The target is a ribonuclease H from Pseudomonadota, an enzyme that cuts the RNA strand of RNA–DNA hybrids. The binder is an 84-residue miniprotein. The target site poses a mixed chemical problem: aromatic side chains (Y72, W80, W84, W119) sit among lysines (K74, K83, K98, K121) and polar residues such as N14, T71 and N75. A binder must cover the greasy rings, answer the positive charges and satisfy the polar groups, all at once.

Everything here, structures and binding outcomes alike, is computed; nothing has been measured.

Target sequence: MRYTIYTDGACSGNPGPGGWGAVIFDENNKQNNISGKARETTNNRMELTAPIMALKKINPKSEIVIFTDSTYVKNGITEWIKKWEKNGWKNANKKAVKNKDLWIKLDNLCKDNRIIWKWVKGHSNNKYNNLADKLATQAI
Starting binder: SLKKINKAAPDLFEDLFEFDEFSDEINQLQGELWQAVEKGDKKNAKKEYSKIIKFIAKIEKLFNPAIKKKIKEFKKVAEEELGQ

A model of the two together, with the target as the first chain:
């Protein structure tokens, strides 16, 4: 299966109440919107939660393009996770990296699929990134 | 090439993202630089680099020696590639 996914997270305060949203297109361009909230979270946790929940919704062993406006998510999945897996998920202070729980969930879901991650500018003219943002903010 | 900037940036930004209160600004700064570099847009890459340096100066009181070393390394790469 082939999917196109747009994801976004939002938080009212940081930390504070937050939401996540995803817009999922299957290979027939059928749209499925999902969202959720968390009572006490951070923006980066919601940015991670959105793709996790989207990947859990779709068929495994798929080819996927995921759009995110989070360089935190993009850096982690493309660069930082390789280092963290080798060093036992530790930061420079020898403490567990922030959001390790969500990073491990995301990494495991990515291994089941063939994913291309694309960064988009937030609050731009990208219709579906804006819709994912709206889903996230309205879920708060 | 300008792409060396995007290769160097994630190491610095790993430490910058430890400052949760600035996470939105940090995300925007890296995203704009990343996009300009990917397009080969040197003019906008210089502009976005300057914004990052201004941001770093704004919060430098919060930095430990490890992040200061990463800043120095990132500046070296970026300034060489931007001709500054």

The binder meets the site mainly with its first two helices and the loop between them. Each trial makes one swap in the reference, the best design so far, which changes only when a trial is predicted to beat it. The starting binder is the first reference.

Trial 1 is F to I at position 17, in the binder's helix 1. The variant's predicted binding to the target falls far below the reference's. F17 lies against the target's T71, Y72 and W80; I17 keeps only Y72. Isoleucine is greasy but has no aromatic ring, and it probably covers this patch too poorly. The reference stays.

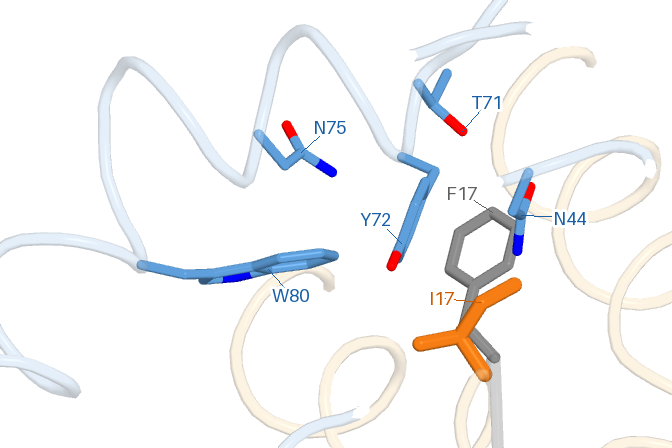
Swap F17I, with the old side chain in gray, the new one in orange and target residues N44, T71, Y72, N75 and W80 in blue. Each close-up shows one of several predicted models, with close polar atoms joined by dashes; the text follows the consensus of the predictions, so the two can differ.

Trial 2 is E to P at position 14, one helical turn before F17. The complex between the target and this variant is predicted to bind about as tightly as the reference. E14 touches target W80 and W84 and pairs its negative charge with K83; P14 keeps only W80. However, binder D11 now forms a salt bridge with K83, which may offset the loss. The reference stays.

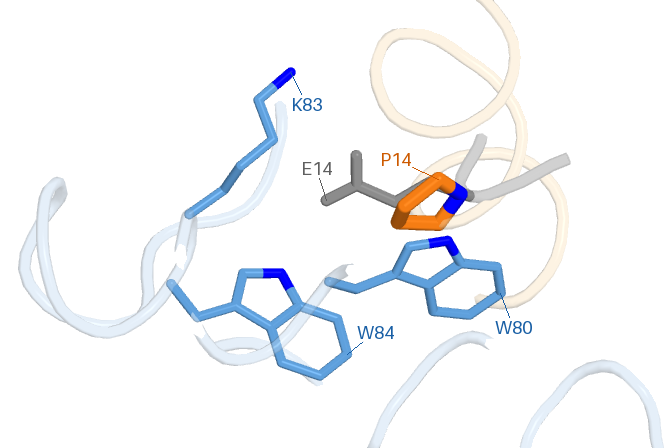
Swap E14P, drawn with target residues W80, K83 and W84.

Trial 3 is D to Y at position 20, in the loop between helices 1 and 2. Quick pass on this swap: it is predicted to hurt binding. The hydrogen bond from the binder's backbone to target N14 survives, and Y20 rests on K98, but D20's salt bridge with K98 is gone. Tyrosine's neutral ring probably doesn't replace that charge pairing. The reference stays.

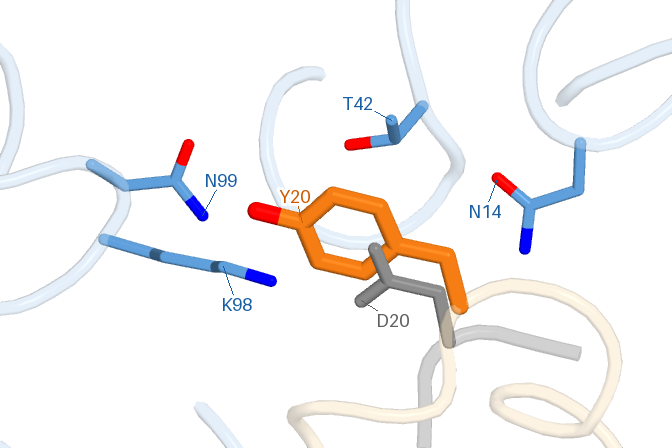
Swap D20Y, drawn with target residues N14, T42, K98 and N99.

Trial 4 is E to D at position 32, in helix 2. Under this swap, the interface with the target is predicted to become stronger. Both side chains are negative, and both form a salt bridge with target K121; the shorter D32 gives up the extra packing against it. A hydrogen bond from binder N64 to target N93 also appears, but the contacts don't clearly explain the gain. D32 is carried forward into a new reference.

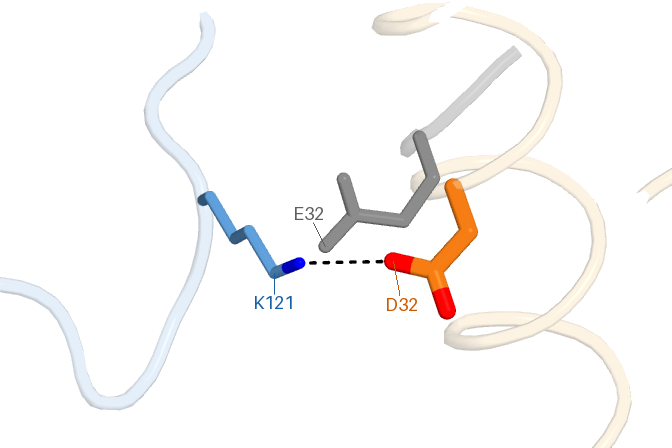
Swap E32D, drawn with target residue K121.

Trial 5 is E to M at position 21, in the same loop as D20. The variant's binding to the target is predicted to parallel the reference's. E21 only grazes target N14, and M21 has no lasting contact at all. With so little at stake, the side chain here probably matters little. The reference stays.

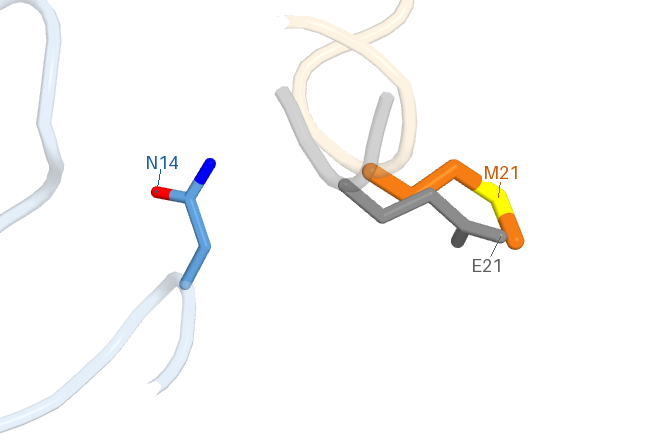
Swap E21M, drawn with target residue N14.

Trial 6 returns to position 14, now E to L. The complex between the target and this variant is predicted to bind as tightly as the reference. L14 loses the salt bridge with K83 and the contacts with W84, yet still covers W80. Its greasy bulk against that ring may make up for the missing charge. The reference stays.

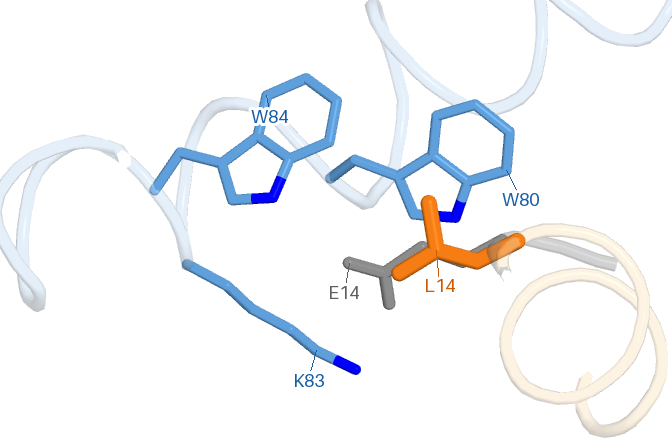
Swap E14L on the reference carrying D32, drawn with target residues W80, K83 and W84.

Trial 7 is N to Y at position 27, in helix 2. Quick pass on this one: it is predicted to hurt binding badly. N27's side chain hydrogen-bonds to the target's backbone at D69 and T71, and to T71's side chain. Y27 has none of these bonds and merely rests on S70. The large ring probably can't fit where the small amide did. The reference stays.

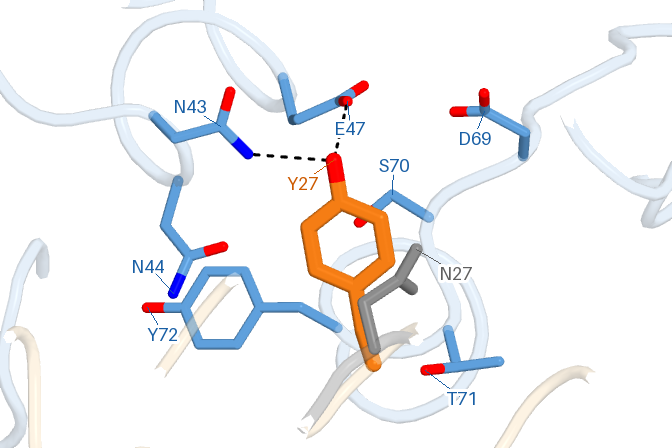
Swap N27Y, drawn with target residues N43, N44, E47, D69, S70, T71 and Y72.

Trial 8 is Q to N at position 30, one turn further along helix 2. Under this swap, the interface with the target is predicted to become stronger. N30 keeps the hydrogen bond and packing with target T71 but loses Q30's hydrogen bond to N75. Binder D20 also gains contact with T42. Losing a bond doesn't explain a gain, so the cause stays open; perhaps the shorter amide simply suits T71. N30 joins D32 in the new reference.

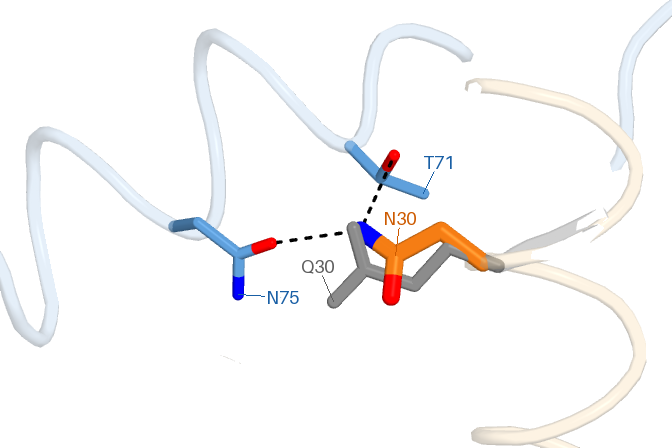
Swap Q30N, drawn with target residues T71 and N75.

Trial 9 is N to D at position 27. The variant's binding to the target is predicted to match the reference's. D27 still hydrogen-bonds to T71's side chain and to the target's backbone, now at T71 and Y72 rather than D69 and T71. Aspartate is close to asparagine in size, and is likewise able to hydrogen-bond, which probably explains the tie. The reference stays.

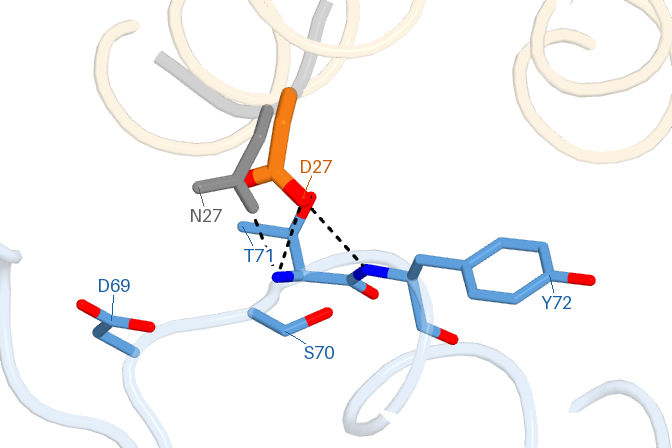
Swap N27D, drawn with target residues D69, S70, T71 and Y72.

Trial 10 is E to N at position 18, near the end of helix 1. The complex between the target and this variant is predicted to bind about as tightly as the reference. The hydrogen bond from the binder's backbone to target K98 remains, while the side chain's packing on K98 goes. Since a backbone bond doesn't depend directly on side-chain identity, the swap may cost little. The reference stays.

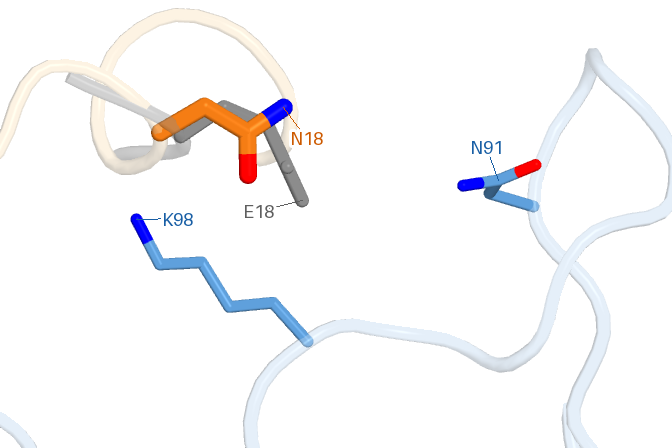
Swap E18N, drawn with target residues N91 and K98.

Trial 11 is P to L at position 10, early in helix 1. Quick pass: it looks neutral for predicted binding. L10 keeps the contacts with target N75 and E79 and the backbone hydrogen bond to W80, and adds packing on W80. Elsewhere, binder W34 loses its contact with K74 while D24 gains a hydrogen bond to N43. These changes may roughly cancel. The reference stays.

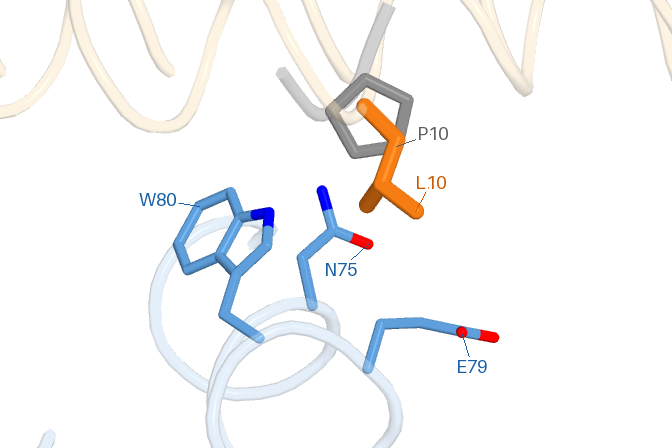
Swap P10L, drawn with target residues N75, E79 and W80.

Trial 12 is E to A at position 14. Under this swap, the interface with the target is predicted to become weaker. A14 still touches W80 but has neither the charge for K83 nor any contact with W84. Alanine is probably too small to repay what glutamate gave. Binder P10 and W34 also lose contacts, with N75 and K74 respectively. The reference stays.

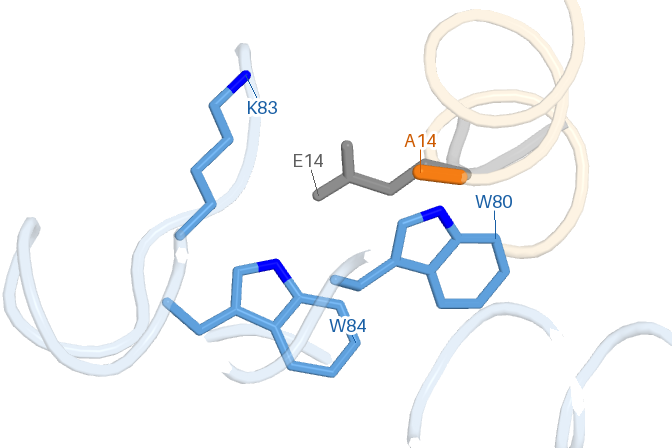
Swap E14A, drawn with target residues W80, K83 and W84.

Trial 13 is F to Q at position 17. The variant's binding to the target is predicted to underperform the reference's. Q17 still reaches Y72 and W80 but no longer T71. A polar amide is probably a poor stand-in for a greasy ring beside these aromatics. The reference stays.

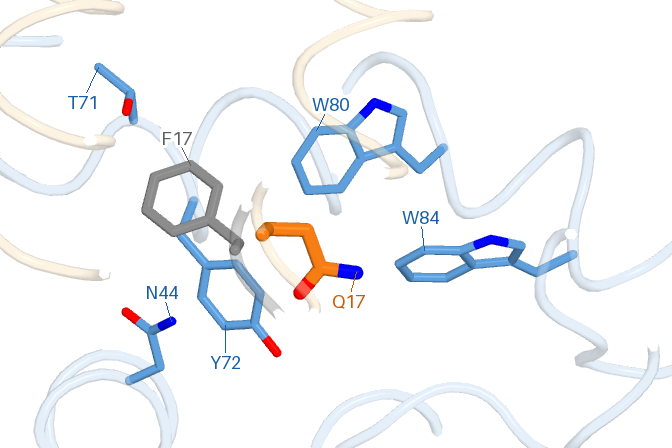
Swap F17Q, drawn with target residues N44, T71, Y72, W80 and W84.

Trial 14 is F to T at the same position. The complex between the target and this variant is predicted to bind less tightly than the reference. T17, like Q17, touches Y72 and W80 but not T71. Threonine is smaller than phenylalanine and partly polar, so it likely buries less greasy surface. The reference stays.

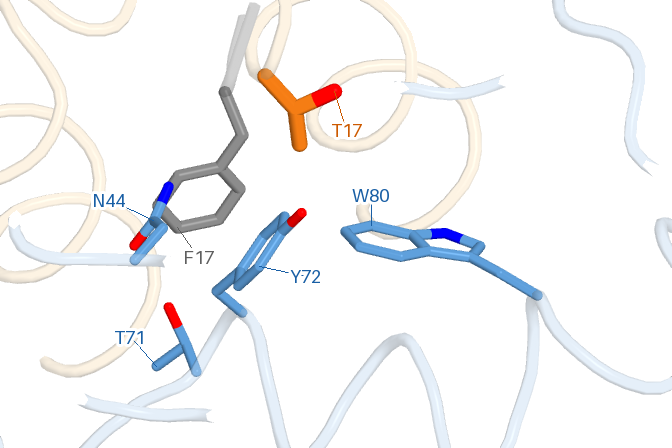
Swap F17T, drawn with target residues N44, T71, Y72 and W80.

Trial 15 is E to N at position 14. Quick pass: this swap is predicted to hurt binding. N14 of the binder (not the target's N14) keeps only the packing on W80. Asparagine offers neither glutamate's charge for K83 nor leucine's greasy bulk for the ring, which may be why it falls short. The reference stays.

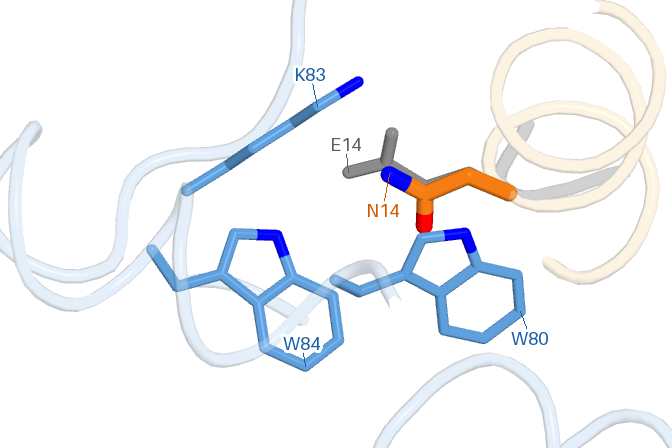
Swap E14N, drawn with target residues W80, K83 and W84.

Trial 16 is N to H at position 64, in a loop outside the first two helices. Under this swap, the interface with the target is predicted to become neither stronger nor weaker. N64 hardly meets target N93, whereas H64 packs against it and hydrogen-bonds to it. The added contact brings no predicted benefit, perhaps because it lies at the margin of the interface. The reference stays.

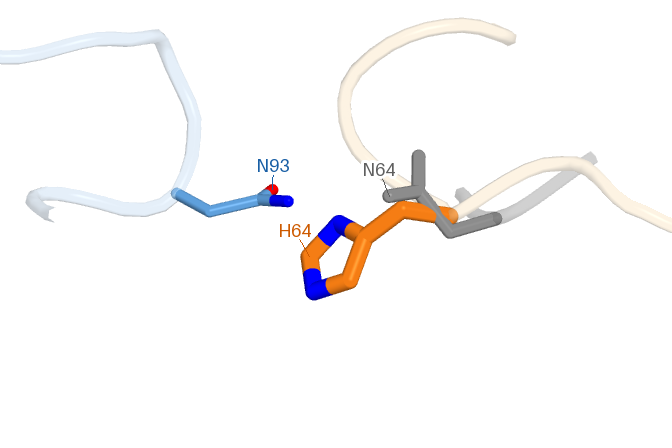
Swap N64H, drawn with target residue N93.

Trial 17 repeats E to L at position 14, this time with N30 also in place. The variant's binding to the target is again predicted to parallel the reference's. L14 now packs on both W80 and W84, though the salt bridge with K83 is lost. As before, greasy contact may be standing in for charge. The reference stays.

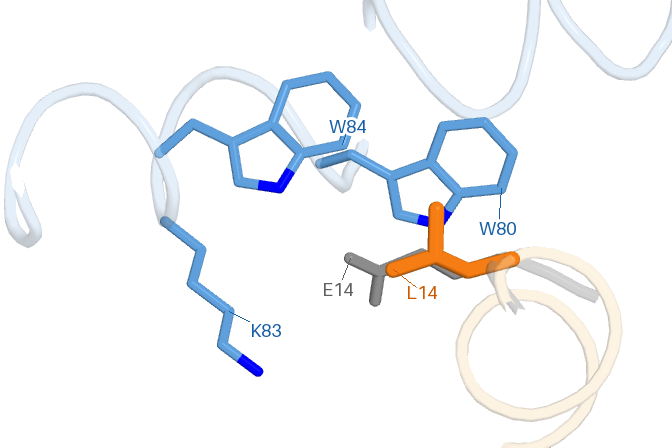
Swap E14L on the reference carrying D32 and N30, drawn with target residues W80, K83 and W84.

The overall best is therefore the trial 8 design, the starting binder with E32D and Q30N, predicted to bind better than the start.

Final binder: SLKKINKAAPDLFEDLFEFDEFSDEINQLNGDLWQAVEKGDKKNAKKEYSKIIKFIAKIEKLFNPAIKKKIKEFKKVAEEELGQ

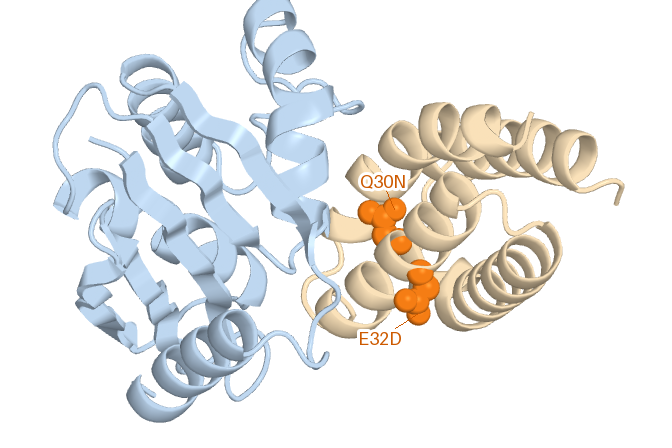
The whole final complex, with the target in pale blue, the binder in pale orange and the side chains that differ from the start as orange spheres.

What does this target want from a binder? The predictions favor an aromatic side chain at position 17, against T71, Y72 and W80: isoleucine, glutamine and threonine all fall short, isoleucine by the most. At position 27 they favor a small side chain that can hydrogen-bond to the target around T71; asparagine and aspartate serve equally, and tyrosine is to be avoided.

Negative charge suits the lysines, but not equally everywhere. Aspartate is favored at position 32, facing K121, and at position 20, facing K98, where tyrosine is the only alternative tried. At position 14, glutamate, leucine and proline are predicted to tie, while alanine and asparagine lose ground, so charge is one solution there rather than a requirement.

At position 30, asparagine is favored over glutamine beside T71, for reasons the contacts leave open. Positions 10, 18, 21 and 64 tolerate the single swap tried at each, so they look like poor places to seek large gains. The broader lesson is to protect the aromatic and hydrogen-bonding core first, and not to assume that more contacts mean better binding.